# Designing a minibinder for a YokE-like PH domain

The target, a YokE-like PH domain-containing protein from Mesoplasma: MIFDLEKMLYLIVGSIDNEPWLLLLTDQRIIMIQKETEMGSFIQQYGLEEVNDLKLDSFGKIAALTFIFENKSLIKVDYLSLKQANEFGRLLVEAIENWTNKLDQFLV

The starting binder, a 77-residue miniprotein: NPSPAFGKTLTSAQFAFIIEMIERFIRSQEEKGEGSEASFYKFADEFQEVLAEAEDADDLIEKLGELYRKYIEEEEQ

Backbone model:
């Protein structure tokens, strides 16, 4: 991303492949920050324009979010509270809409 | 309080500083050898409260710094 200004919107913790990760939503991207492991990567990030779909599954008050990106990769984040998963998803949809509107304005 | 959808506009330097604080928190938990999920969830909950309470970017950075020091300094004692 080349924009100088960015807003932090929401942060949650979930499990990806049985490891804890921090997921940070901004008005431009999703940043996934890995608990440090011998397997390596500290940060993964995806621009909001790369998000094709988001699926929420729940059982009681526990939920999972599955992100589907334009390159067809899937990331499932488990062990979320249902409340946090719903709020993250709501804010993500709103952020994608706002980001798309900003990009359209630049294409004039 | 999750209802206010807020966003404090951050410069690239401020954003990088916050990301570095989060990474250092994660590293400090690994060095303790615990890997406690409870402290990760508690940190995320408190971080979320700061995001909701902060008035502007400077206030956000200050409050997140205090939160970070709370976790790091308590470990040193």

The site lies mostly on the target's strands, which present Leu11, Val13, Leu22, Ile31 and Ile33. Around them are a loop running from Asp4 to Met8, another carrying Lys35 and Glu36, and a helix bearing Gln84. The binder meets this surface with its N-terminal loop and first two helices.

All structures and binding outcomes here are computational estimates, and none has been measured. Each candidate is made from the best design so far, called the template, and compared with it.

## The first helix and its flanking loops

The first candidate carries Gly35Asp, at a binder loop position with no steady target contact. Predicted binding is essentially unchanged, and the template stays. The aspartate also finds no partner, although a salt bridge from binder Arg27 to target Glu36 disappears.

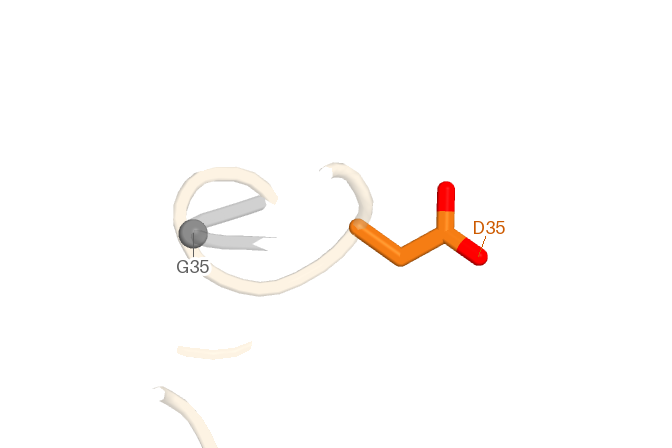
Gly35Asp, with the old binder laid onto the new pose and no target residue near enough to draw; close-ups show old side chains in gray, new ones in orange and target residues in blue. Only one of the repeated predictions is pictured each time, with dashes for its possible hydrogen bonds; some don't hold up in repeat predictions, and the text doesn't count them.

Phe15Arg comes together with Ser36Gln. Binder Phe15 rests against target Glu6, Met8, Thr26 and Ile31, while Ser36 only grazes target Lys35. The pair is predicted to weaken binding and is dropped. The model cannot place this binder reliably, but a charge in the partly hydrophobic surroundings of position 15 is a plausible cause.

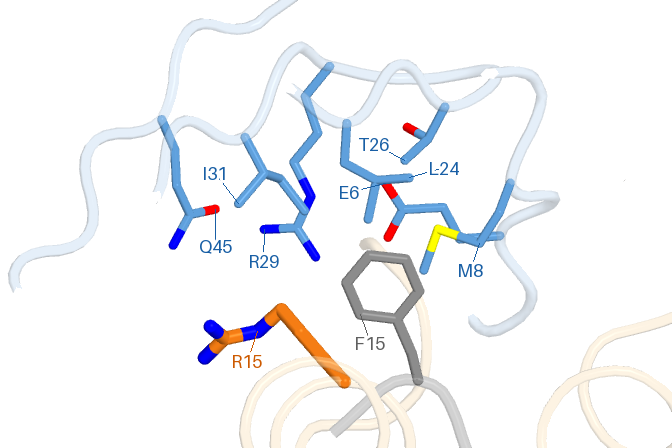
Phe15Arg, with target Glu6, Met8, Thr26, Arg29 and Ile31.

The next candidate combines Gly7Met, Lys8Asp, Thr11Ser and Ile26Arg. The first three positions brush the target's N-terminal segment, whereas binder Ile26 lies against target Leu22, Ile33 and Lys35. The set is predicted to destabilize the complex and is not kept. No dependable pose emerges. Arginine may suit neither the hydrophobic neighbors of position 26 nor the positive Lys35, though the other substitutions could contribute.

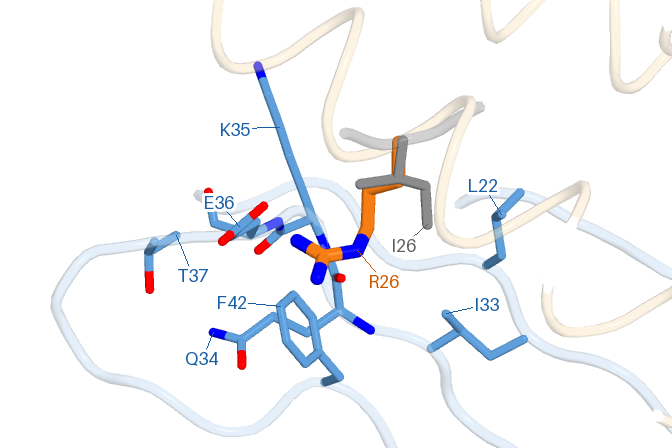
Ile26Arg, laid onto the earlier design's pose, with target Leu22, Ile33, Lys35 and Glu36.

## The second helix and the target's strands

Gln48Asn shortens a binder side chain that lies against target Tyr10 and hydrogen-bonds to the backbone of target Leu11. It is predicted to strengthen binding greatly, and this candidate becomes the template. Asparagine keeps both interactions and also packs against Leu11, as do binder Phe43 and Ala44 now. Binder Ile19 reaches target Met8. With one methylene fewer, the amide probably makes its hydrogen bond while letting the helix sit closer to the strand.

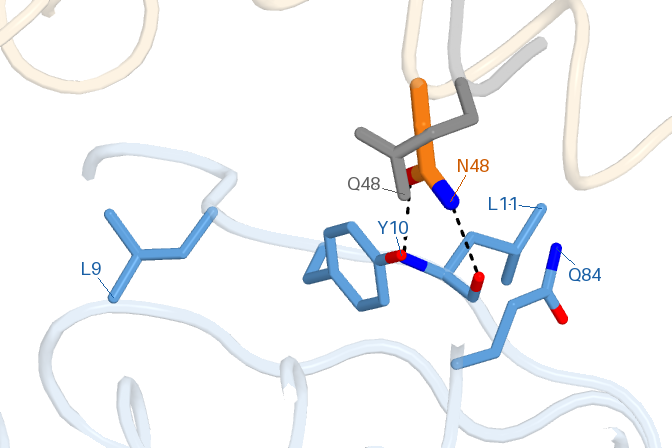
Gln48Asn, with target Leu9, Tyr10, Leu11 and Gln84.

Asn48Tyr revisits that position, alongside Phe40Met. Binder Asn48 holds the backbone hydrogen bond just described, and Phe40 covers target Val13, Pro20 and Leu22. The complex is predicted to be strongly destabilized, so the template stands. The binder's placement becomes uncertain. Tyrosine is probably too large to stand in for the small amide, and methionine may cover the hydrophobic patch less well than a ring.

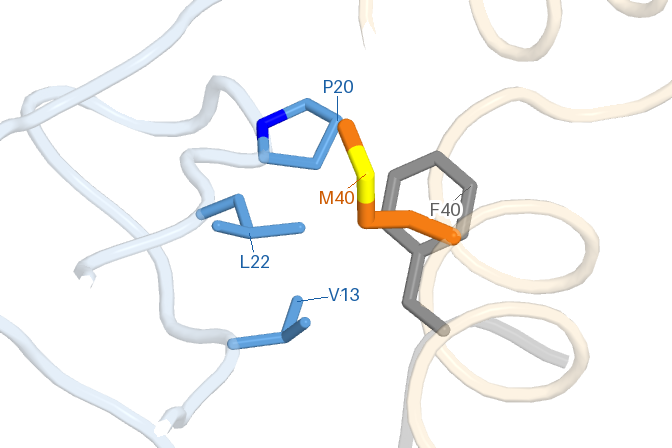
Phe40Met, with target Val13, Pro20 and Leu22.

Asp45Thr alters the binder's hydrogen-bond partner for target Gln84. Predicted binding holds level, and the template keeps its aspartate. Threonine makes the bond too, suggesting that a negative charge is unnecessary here. Binder Tyr41 meanwhile trades its hydrogen bond to the backbone of target Tyr79 for contact with Gln84.

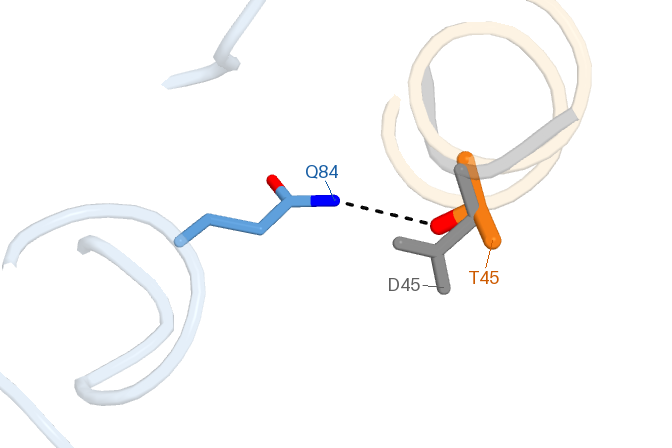
Asp45Thr, with target Gln84.

Ile26Leu and Leu51Kys-free comparisons are not available, because Ile26Leu and Leu51Lys arrive in one candidate. Binder Ile26 touches target Leu22 and the stretch from Ile33 to Lys35, and Leu51 sits on target Met8 and Leu9. Together they are predicted to weaken binding sharply and are discarded. No reliable pose is found. Lysine on a hydrophobic patch is the more obvious suspect, but leucine's different branching may also matter.

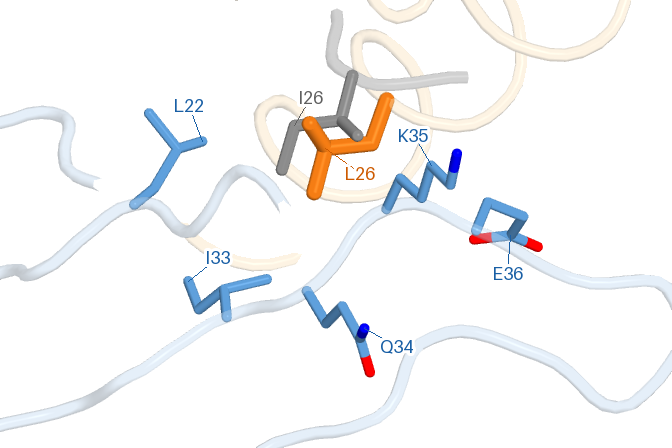
Ile26Leu, with target Leu22, Ile33, Gln34, Lys35 and Glu36.

## The N-terminal loop and the face of the first helix

Phe6Trp, Lys8Trp, Leu10Arg and Phe43Tyr are made together. Binder Phe6 touches target Leu9 and Leu91 and has a backbone hydrogen bond with Lys7, while Lys8 skims the target's loop. Binder Leu10 pairs its backbone with target Glu6 and leans on Met8, and Phe43 meets target Leu11 and Leu22. The combination is predicted to destabilize the complex severely and goes no further. Trp6 and Arg10 lose steady contact, Trp8 stays marginal, and Tyr43 keeps the old partners. The likely cause is that the binder's loop comes loose.

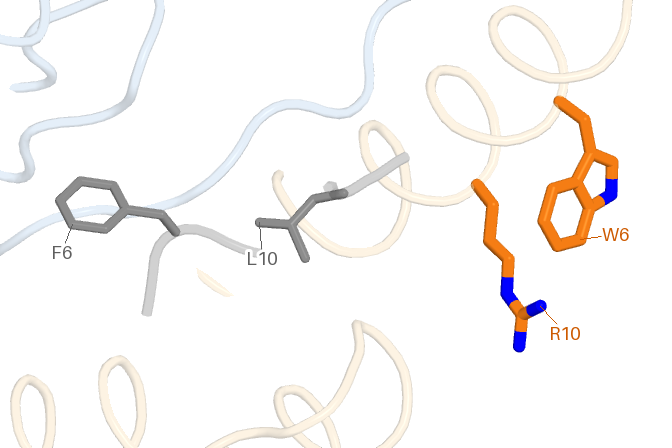
Leu10Arg and Phe6Trp, with the old binder laid onto the new pose and no target residue close enough to draw.

Phe15Val is paired with Glu23His. Binder Phe15 touches target Glu6, Met8, Thr26 and Ile31, and Glu23 touches target Ile43. The pair is predicted to strengthen binding and gives the new template. Val15 retains only Glu6 and Met8, while His23 meets target Glu36 and Phe42. Binder Ile19 moves from Met8 to Ile43, and binder Ile22 gains target Leu22. A smaller hydrophobic residue may let the helix settle, and removing a negative charge near Glu36 may help, but their shares cannot be separated.

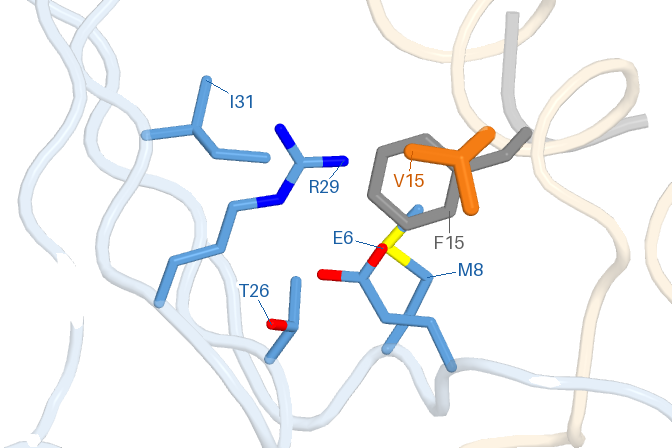
Phe15Val, with target Glu6, Met8, Thr26, Arg29 and Ile31.

Ile22Ser puts a small polar residue where the binder contacts target Leu22 and Ile33. The predicted stability of the complex is about the same, and isoleucine stays. Serine keeps only Leu22, and binder Val15, Phe40 and Tyr41 also give up some packing. New contacts, from binder Ile18 to target Leu24 and binder Glu30 to target Pro20, may compensate, although Glu30 also approaches the like-charged target Glu19.

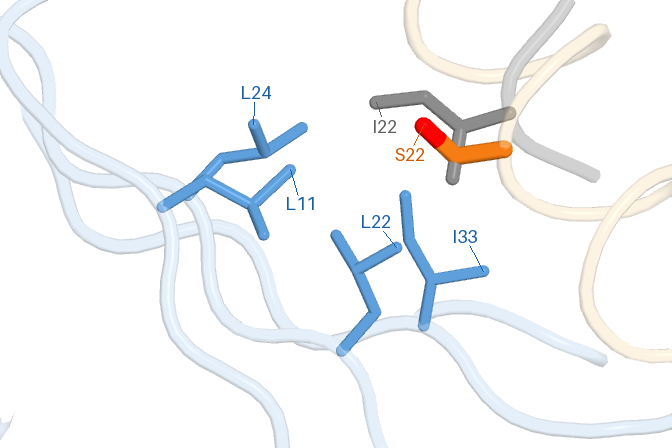
Ile22Ser, with target Leu11, Leu22, Leu24 and Ile33.

## The rim and center of the two-helix face

Glu37Tyr replaces a binder residue lying against target Pro20. Predicted binding hardly moves, and the substitution is not adopted. Tyrosine keeps Pro20 and both touches and hydrogen-bonds to target Ser15. At this probably exposed edge, the new bond may merely replace one with water.

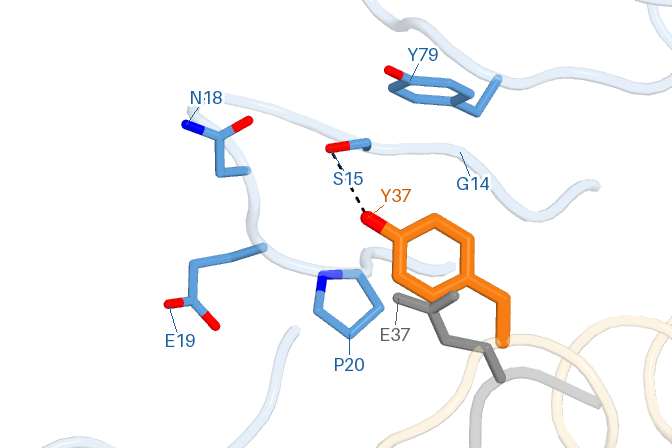
Glu37Tyr, with target Ser15, Glu19, Pro20 and Tyr79.

Ala16Asp, Ile19Ala, Ile26Met and Tyr41Gly make up the next candidate. Binder Ala16 has no steady partner, Ile19 touches target Ile31 and Ile43, and Ile26 lies on target Leu22 and Ile33 through Lys35. Binder Tyr41 contacts target Val13 and the backbone of Tyr79. The set is predicted to stabilize the complex, and all of it enters the template.

Asp16 forms a salt bridge with target Arg29, and Met26 adds target Trp21 to the old partners. Ala19 and Gly41 make only faint contact. Binder Ser12 gains hydrogen bonds to target Glu6 and Arg29, and Ile22 reaches target Leu11. Charge pairing, methionine's flexibility and reduced bulk could each contribute.

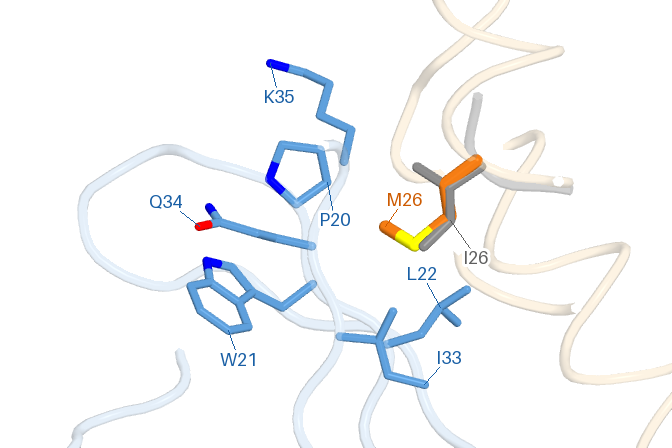
Ile26Met, with target Trp21, Leu22, Ile33, Gln34 and Lys35.

Another candidate joins Glu20Ile, Phe43Met, Phe47Ala and Leu60Asp. Binder Glu20 grazes target Ile43, Phe43 rests on target Leu11, Phe47 spans target Met8, Leu11 and Leu24, and Leu60 touches Met8. Binding is predicted to weaken greatly, and the template remains. The binder shifts, carrying Met43 over to target Val13, Pro20 and Lys35. Ile20 and Ala47 make little contact, and Asp60 has no steady partner. Stripping hydrophobic cover from Met8 and Leu11 probably undermines the original fit.

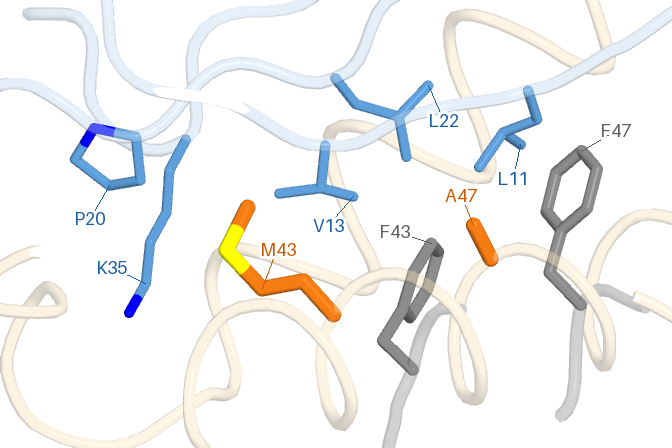
Phe43Met and Phe47Ala, with the old binder laid onto the new pose, and target Leu11, Val13, Pro20, Leu22 and Lys35.

Ala44Tyr enlarges a binder residue that sits against target Leu11. This substitution alone is predicted to destabilize the complex markedly, so alanine is retained. Tyrosine touches target Leu11, Val13 and Gln84 and hydrogen-bonds to the last. However, binder Asp45 loses its own bond to Gln84, and Phe40 leaves target Leu22. The ring probably props the helix away from the strands, costing more than it adds.

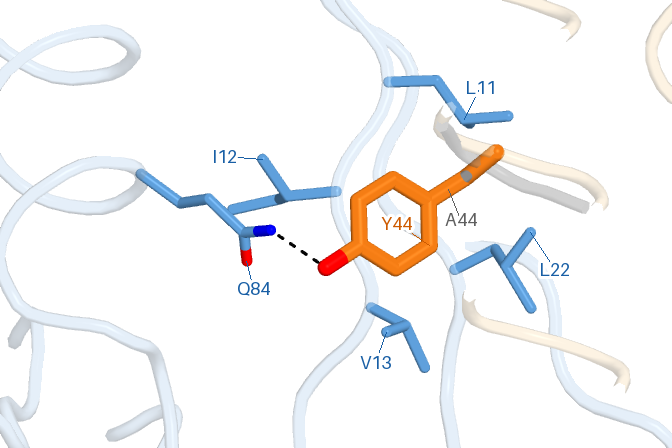
Ala44Tyr, with target Leu11, Val13, Leu22 and Gln84.

## Along the N-terminal loop and first helix

Ala5Asp adds a charge at a binder position without steady target contact. The predicted effect on binding is negligible, and the template is unchanged. Aspartate only brushes target Lys7, forming no salt bridge.

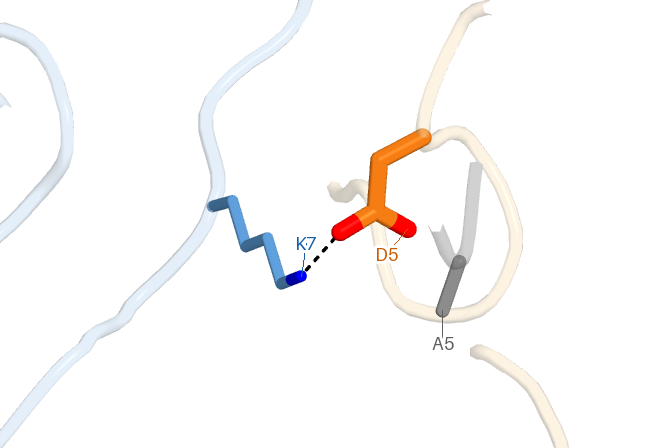
Ala5Asp, with the old binder laid onto the new pose, and target Lys7.

Thr9Ile changes the binder residue resting on target Leu5. Predicted binding is again much the same, and threonine stays. Isoleucine, branched in the same way, keeps that contact, so the hydroxyl seems dispensable. Elsewhere, binder Leu60 slips off target Met8.

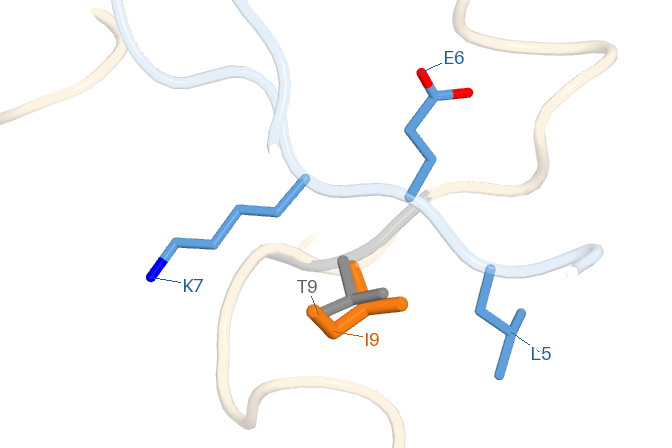
Thr9Ile, with target Leu5, Glu6 and Lys7.

Ile22Pro falls within the first helix, where the binder touches target Leu11, Leu22 and Ile33. It is predicted to weaken binding drastically and is rejected. Proline keeps Leu22 and Ile33, but binder Met26, Phe40 and Phe47 lose target Ile33, Leu22 and Met8, respectively. Since serine is tolerated here in an earlier template, the likely cause is distortion of the helix by proline, which lacks a backbone NH.

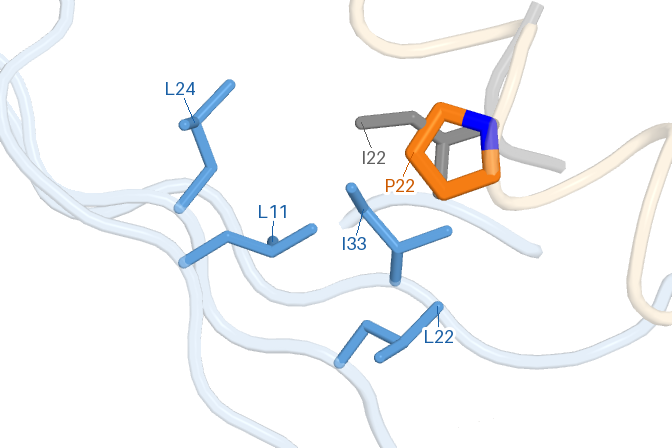
Ile22Pro, with target Leu11, Leu22, Leu24 and Ile33.

## What the target asks of a binder

The best design overall carries Phe15Val, Ala16Asp, Ile19Ala, Glu23His, Ile26Met, Tyr41Gly and Gln48Asn. Its interface is modelled with confidence, and it is predicted to bind far more strongly than the starting binder.

Its sequence: NPSPAFGKTLTSAQVDFIAEMIHRFMRSQEEKGEGSEASFGKFADEFNEVLAEAEDADDLIEKLGELYRKYIEEEEQ

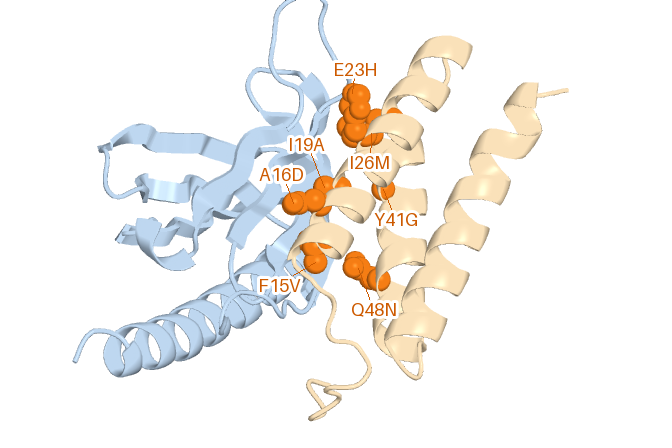
The final complex, with the target in pale blue, the binder in pale orange and side chains that differ from the start as orange spheres.

The predictions favor a second helix lying close against target Leu11. The clearest evidence supports a short amide, asparagine, at binder position 48 to bond with that residue's backbone, and a small side chain at 44. Hydrophobic binder residues Leu10, Phe40, Phe43, Phe47, Leu51 and Leu60 cover the surface around target Met8, Leu11 and Leu22, though these are only tested in combinations.

On the first helix, the favored design has valine at 15, aspartate at 16 facing target Arg29, histidine at 23 and methionine at 26, with little bulk at 19 or at 41 on the second helix. These choices are also supported only as groups. Binder positions 5, 9, 35, 37 and 45 tolerate the alternatives tried, and 22 accepts serine.

The predictions argue against bulk at 44 and proline at 22. Less directly, they disfavor a large ring at 48, charges on the hydrophobic face, and changes that detach the binder's N-terminal loop from the target.